Interviewer: The target is the bacterial cold shock-like protein CspA: MQFGTVKWFNDAKGFGFIEPEAGGPDVFAHFSAIEMEGFRTLKQGGKVSFELVTGPKGNLAQRIRPVGQDEPATV

The starting minibinder is: SAYYNMTKFEKKVYDRLIPLVREEIVRLRGQGISVTKDQEVGNAIVGVLEKEGDPDLNALFDKYTYDVVVEHLDFVKELDAAEQ

Computed backbone of the complex, before any changes:
């Protein structure tokens, strides 16, 4: 499991890219890999957790989840 | 590869879509519009799908999104290497 920031996401066609926090190439994100209630979409600049899958043509994100729970800011 | 696993009809649609997007990328770059990064390539693909309005092209892209996107990212890398 890794963290990243949504670089951009096209709502109409349900695809975009994530910038991994750890660095490296941008990771492809498809709406079918998003785990959330309701309409599956990502907001540009939003924080996500995901599983990196190395495919034959590059890196894919799976089990993409918005980050905003159980990760307290340092107080 | 996804192309190998496509049906005969899907291959026919794929073989139509790829050059349409390549032509659009070349056209945009010839107008001085930057098409080098993933968002710009993605926008070019979506623009072609909207312009054509063909449900077969849209359905093919919806099913094989990753493969179509990566194909054109590879194409752009080849163009950049040739043009510098």
């Amino acid at each position: 499991m890794q963290f990243g920031t949504v670089k951009w996401f096209n709502d109409a066609k349900g695809f975009g890219f994530i910038e991994p926090e750890a660095g490296g190439p941008d990771v492809f994100a498809h709406f079918s890999a998003i785990e959330m209630e309701g309409f599956r979409t990502l907001k540009q600049g939003g924080k996500v957790s995901f599983e990196l899958v190395t495919g034959p043509k590059g890196n894919l994100a799976q089990r993409i989840r918005p980050v905003g729970q159980d990760e307290p800011a340092t107080v | 590869s996804a192309y190998y696993n496509m049906t005969k009809f899907e291959k026919k649609v794929y073989d139509r879509l790829i050059p349409l997007v390549r032509e659009e990328i070349v056209r945009l770059r010839g107008q001085g519009i930057s098409v080098t990064k993933d968002q710009e390539v993605g926008n070019a693909i979506v623009g072609v799908l909207e312009k054509e309005g063909d449900p077969d092209l849209n359905a093919l892209f919806d099913k094989y999104t990753y493969d179509v996107v990566v194909e054109h990212l590879d194409f752009v890398k080849e163009l950049d290497a040739a043009e510098q």

Designer: All structures and effects on binding here are a model's predictions, plausible but unmeasured.

Interviewer: What happens with the binder substitutions F61I and Y66Q?

Designer: F61, in helix 3, rests on target K13 and F15. Y66, in helix 4, touches target F28 and L60 and hydrogen-bonds to the backbone of K57 and G58. The variant scores far below the parent sequence, with no reliable binding position. Losing both rings probably removes too much contact surface.

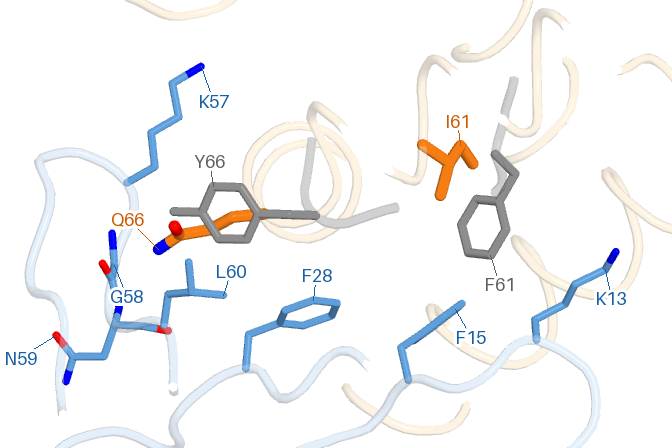
Binder Y66Q and F61I near target F15 and F28, with old side chains gray, new ones orange and target residues blue. The close-ups each come from a single predicted structure, whose polar contacts are dashed; the text follows the consensus of the predictions, so the two can differ.

Interviewer: How about V69L and V70A in helix 4?

Designer: V69 sits against target F15, F17 and F28, and V70 against target K57. The pair is predicted to be very harmful. Leucine loses target F17, suggesting a poorer fit among the rings, while alanine still reaches K57.

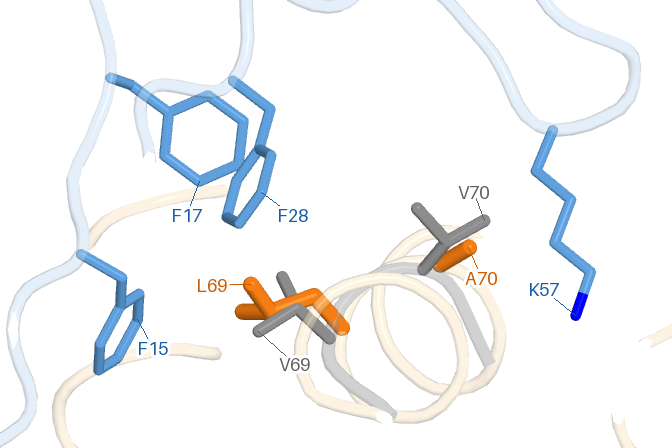
V69L and V70A beside target F15, F17, F28 and K57.

Interviewer: And D38T and N43E in helix 2, with V69I?

Designer: D38 touches target W8 and F17, hydrogen-bonds to W8 and pairs with K7, but lies near the similarly negative D26. Binder N43 has no stable contact, and V69 meets the target phenylalanines. This variant ranks worse. Threonine hydrogen-bonds to target W8 and D26, E43 stays free, and isoleucine keeps valine's partners. Binder T65 loses its hydrogen bond to target H30, perhaps because isoleucine nudges helix 4.

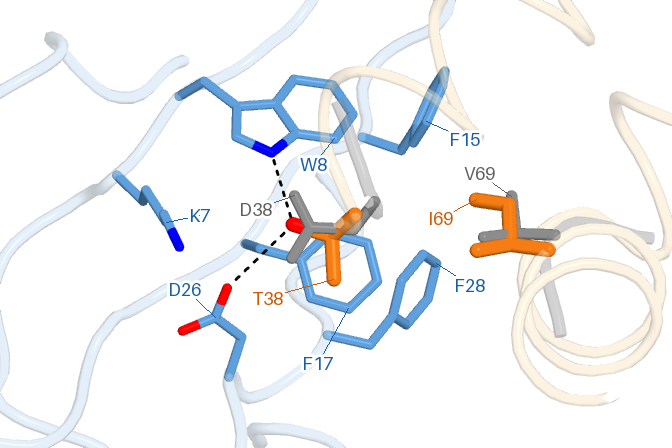
D38T and V69I with target W8, F15, F17, D26 and F28.

Interviewer: What do D38K, F61I and Y66R do?

Designer: They replace residues lying against target W8, F15 and F28, respectively, and are expected to reduce affinity sharply. No dependable complex emerges, possibly again because both binder rings are gone.

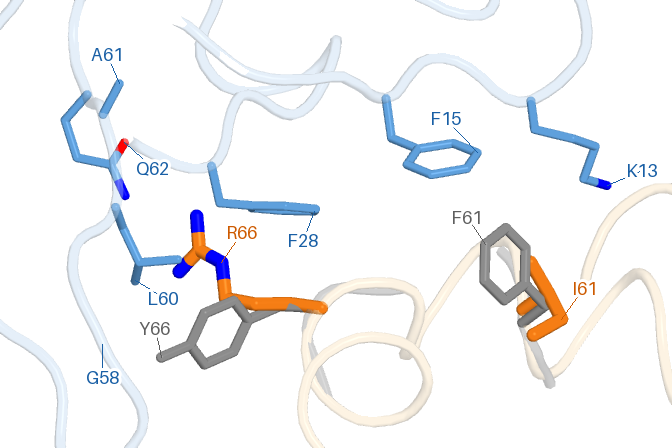
Y66R and F61I overlaid on the parent's pose near target K13, F15, F28 and L60.

Interviewer: What about L49A, V70L and E71H?

Designer: L49, in helix 2, grazes target K13. V70 touches target K57, which E71 only brushes. The variant ranks far worse. A49 contacts target K13 and L70 keeps K57, but H71 has no lasting partner. Binder Y66 loses its bond to the target G58 backbone, which may contribute.

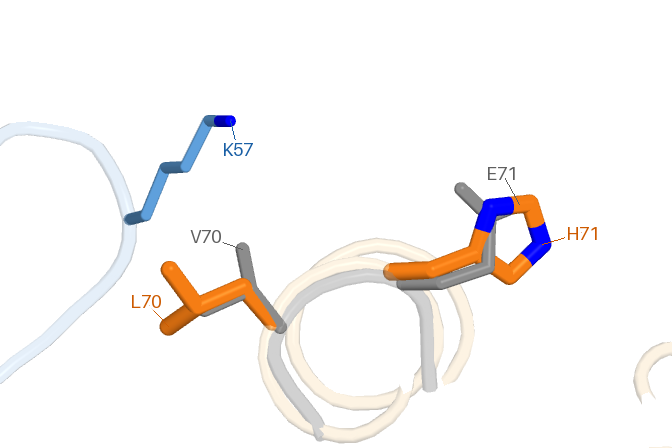
V70L and E71H beside target K57, with the old binder overlaid on the new pose.

Interviewer: And Q39L with L49E, both in helix 2?

Designer: Q39 leans on target W8, and L49 skims target K13. These substitutions are predicted to destabilize the complex greatly. The binder's placement becomes too uncertain for contacts to explain why.

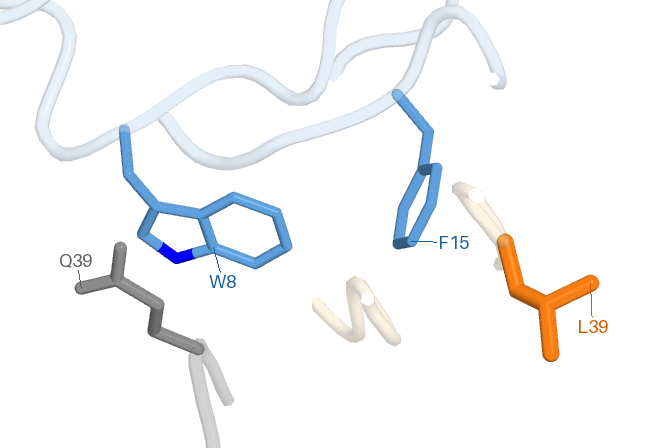
Q39L overlaid on the parent's pose near target W8 and F15.

Interviewer: How do D38S and Q39R fare?

Designer: Both old residues touch target W8, with D38 also near target K7 and D26. The variant scores above the parent sequence and replaces it. Serine gives up the salt bridge to target K7 but keeps F17 and the hydrogen bond to W8. Arginine retains target W8 and hydrogen-bonds to Q44. Either that bond or relief of the repulsion from target D26 could account for the gain.

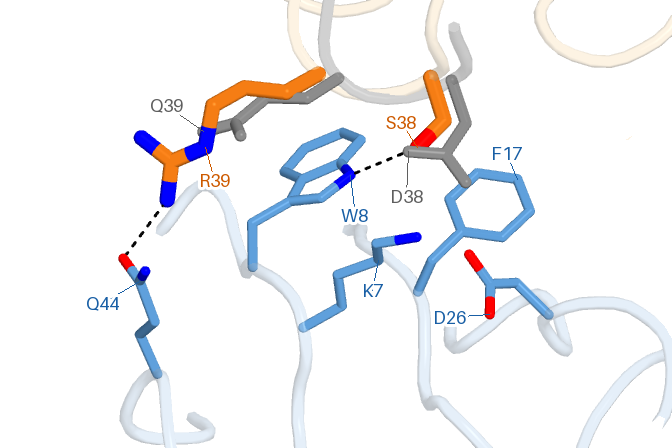
D38S and Q39R among target K7, W8, F17, D26 and Q44.

Interviewer: What of F61S, V69Y and L73S?

Designer: F61 and V69 cover the target's phenylalanine patch, and L73, in helix 4, meets target F17. The combination is predicted to be severely harmful, leaving no convincing binding mode. The serines probably sacrifice hydrophobic contact, and tyrosine may crowd valine's space.

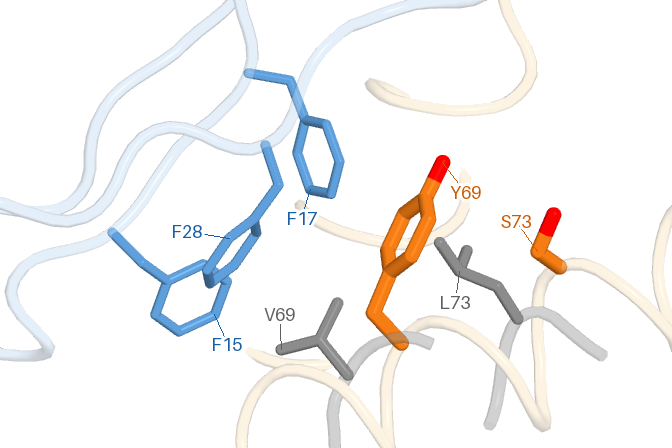
V69Y and L73S near target F15, F17 and F28.

Interviewer: And Y14Q, V46W and N58E?

Designer: Y14, in helix 1, brushes target K57. V46, in helix 2, touches target K13 and F15, and N58, in helix 3, hydrogen-bonds to that lysine. The variant scores far below the parent sequence and cannot be placed reliably. Tryptophan may be too bulky here, though its effect is not isolated.

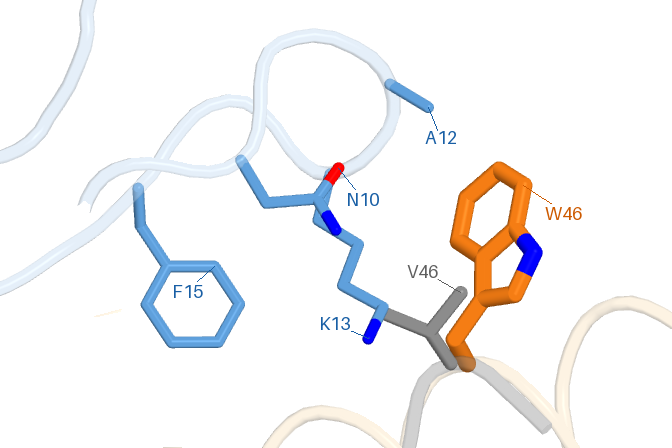
V46W beside target N10, A12, K13 and F15.

Interviewer: What comes of N58L, E71R and L73I?

Designer: N58 bonds to target K13, E71 now forms a salt bridge with target K57, and L73 contacts target F17. The variant ranks worse. L58 only grazes its lysine, while I73 keeps its contact. R71 brings positive charge near target K57, a likely penalty even though binder D67 picks up a salt bridge there.

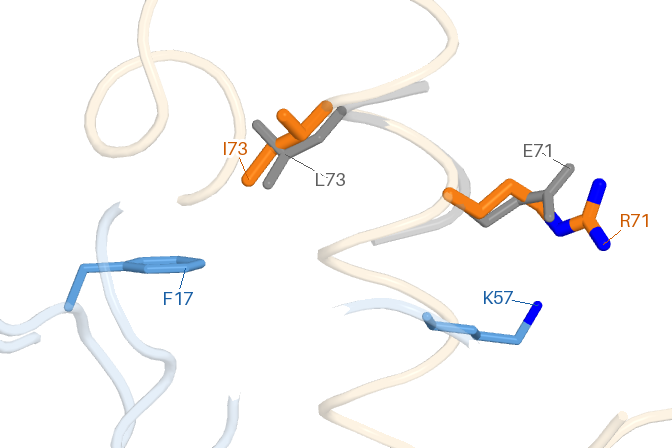
E71R and L73I with target F17 and K57.

Interviewer: How about R39Q, N58L and V70W?

Designer: R39 touches target W8 and bonds to Q44, N58 bonds to target K13, and V70 touches only target K57. The set is expected to enhance affinity, and all three substitutions carry forward. Both hydrogen bonds go, but W70 spans target F17, K57 and G58, and binder Y66 settles against G58 too. The broad ring plausibly outweighs the lost bonds.

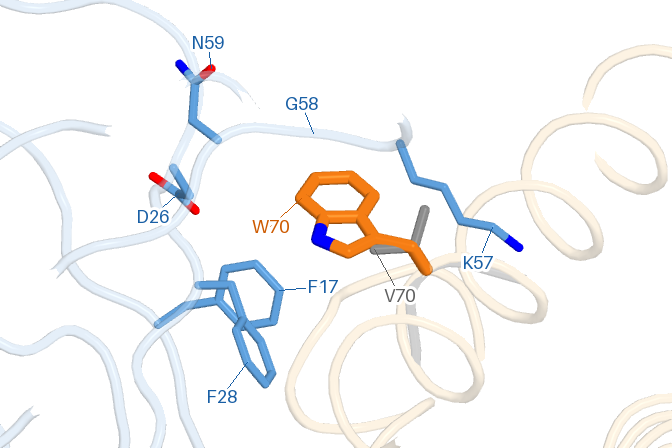
V70W near target F17, K57 and G58.

Interviewer: And R22K with W70Y?

Designer: R22, in helix 1, has no consistent target partner, while W70 bridges target F17, K57 and G58. This pair is predicted to stabilize the complex and joins the parent sequence. Tyrosine keeps those contacts, adds target F28 and hydrogen-bonds to the backbone of N59. Since binder K22 remains unengaged, tyrosine, with its ring and hydroxyl, is the likelier cause.

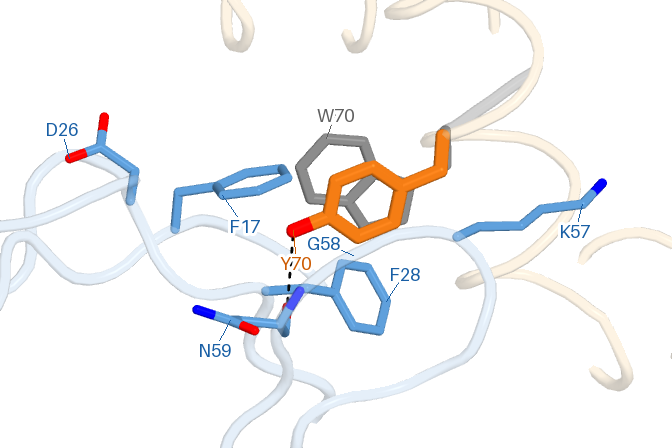
W70Y among target F17, F28, K57, G58 and N59.

Interviewer: What happens with S38F and Q39H?

Designer: Both old residues contact target W8, and serine also hydrogen-bonds to it and touches target F17. The variant ranks far worse, with no trustworthy arrangement. Phenylalanine cannot make serine's side-chain bond and may not fit.

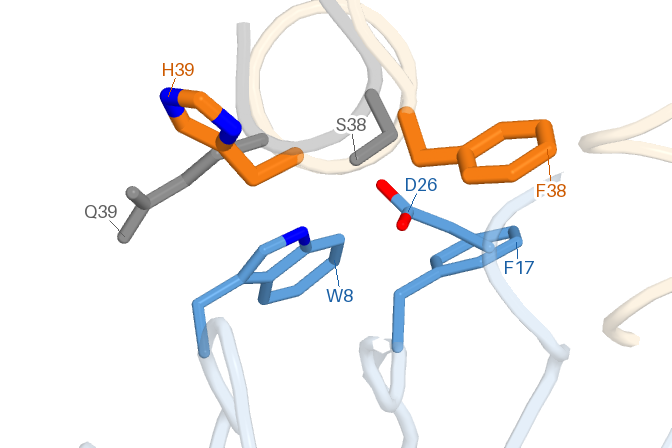
S38F and Q39H overlaid on the parent's pose near target W8, F17 and D26.

Interviewer: And D62S with Y66F?

Designer: D62, in helix 3, just reaches target H30. Y66 lies against target F28, L60 and G55 through G58, bonding to the backbone there. The pair is predicted to be harmful. S62 still grazes target H30 and binder L58 gains contact with target K13, but F66 loses both backbone bonds, along with target G55 and P56. That suggests the hydroxyl helps anchor this loop.

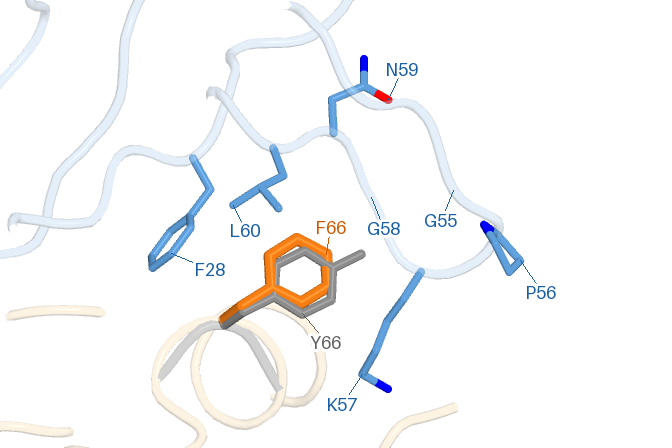
Y66F beside target F28 and G55 through L60.

Interviewer: What about Q39T and L73V?

Designer: Q39 rests on target W8, and L73 on target F17. These substitutions are expected to reduce affinity substantially. T39 hydrogen-bonds to target W8, and S38 to target D26. However, V73 scarcely reaches target F17, Y70 loses it, and S38 no longer nestles against target W8. The new bonds apparently cannot repay poorer coverage of the rings.

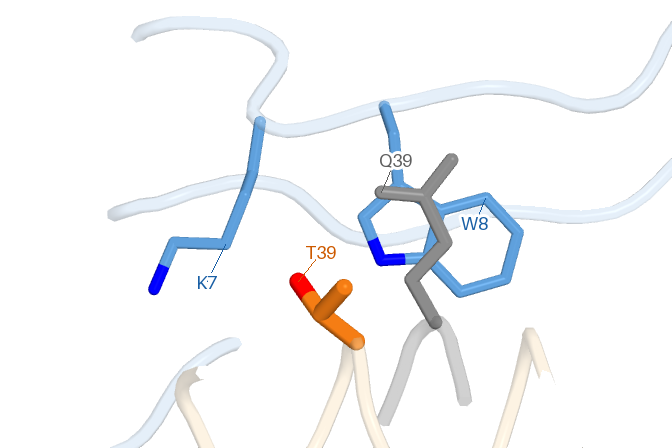
Q39T next to target K7 and W8.

Interviewer: How do Q39V and Y70L do?

Designer: Q39 touches target W8, while Y70 links target F17 and F28 with K57 through N59. The variant scores far below the parent sequence, and its docking is uncertain. Leucine lacks tyrosine's reach and hydroxyl, though valine could share the blame.

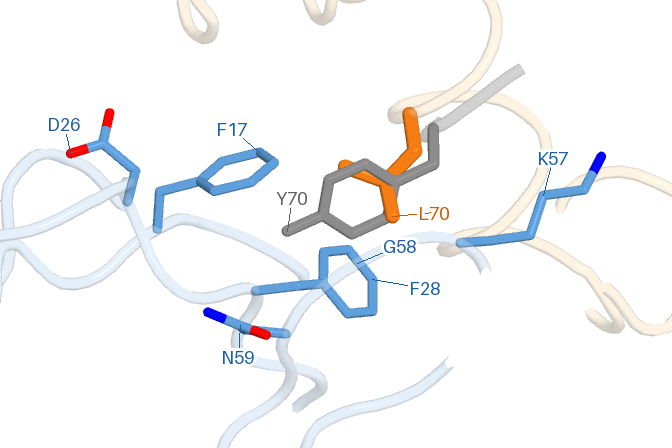
Y70L near target F17, F28, K57 and N59.

Interviewer: And S38A, Q39Y and Y70Q?

Designer: S38 and Q39 meet target W8, and Y70 lies against target F17, F28, K57 and G58. The substitutions are predicted to destabilize the complex severely, with no credible interface. Losing serine's hydroxyl and the ring at 70 may weaken both areas at once.

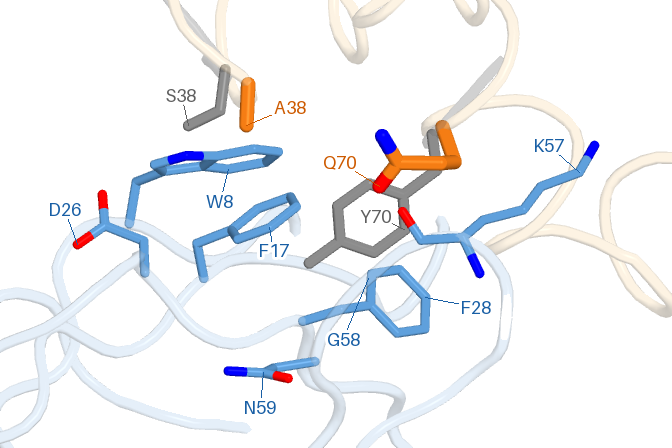
Y70Q and S38A overlaid on the parent's pose near target W8, F17, F28 and N59.

Interviewer: Which design comes out best overall?

Designer: The one carrying D38S, N58L, V70Y and R22K, with Q39 restored. It ranks far better than the start, and its interface is predicted with confidence: SAYYNMTKFEKKVYDRLIPLVKEEIVRLRGQGISVTKSQEVGNAIVGVLEKEGDPDLLALFDKYTYDVVYEHLDFVKELDAAEQ

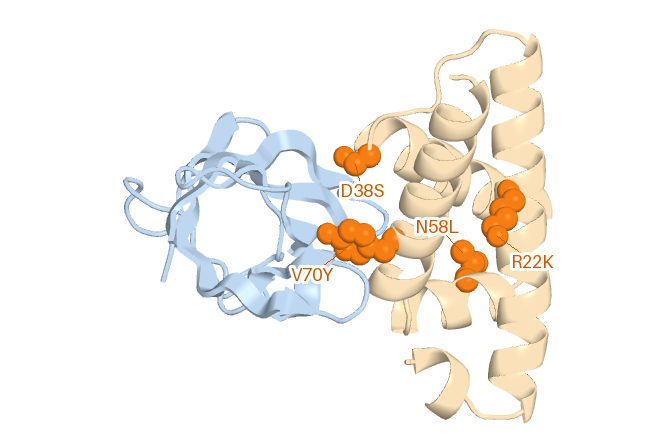
The final complex, with the target pale blue, the binder pale orange and side chains that differ from the start as orange spheres.

Interviewer: What does this target want from a binder?

Designer: The predictions favor close-fitting hydrophobic cover for target F15, F17 and F28, supplied by binder V46, F61, V69 and L73, with T65 also bonding to target H30. They favor tyrosines at binder 66 and 70, whose rings meet that patch while they hydrogen-bond to the target backbone from K57 to N59. Beside target W8, they favor a small, neutral serine at 38 and a long polar glutamine or arginine at 39. Binder E71 complements the charge of target K57, and binder Y14 hydrogen-bonds to that lysine.

Variants fare worse when they remove the rings at binder 61, 66 or 70, add bulk at 38, 46 or 69, shorten 73, or put positive charge at 71. Because every variant combines substitutions, each of these single-position preferences remains an inference.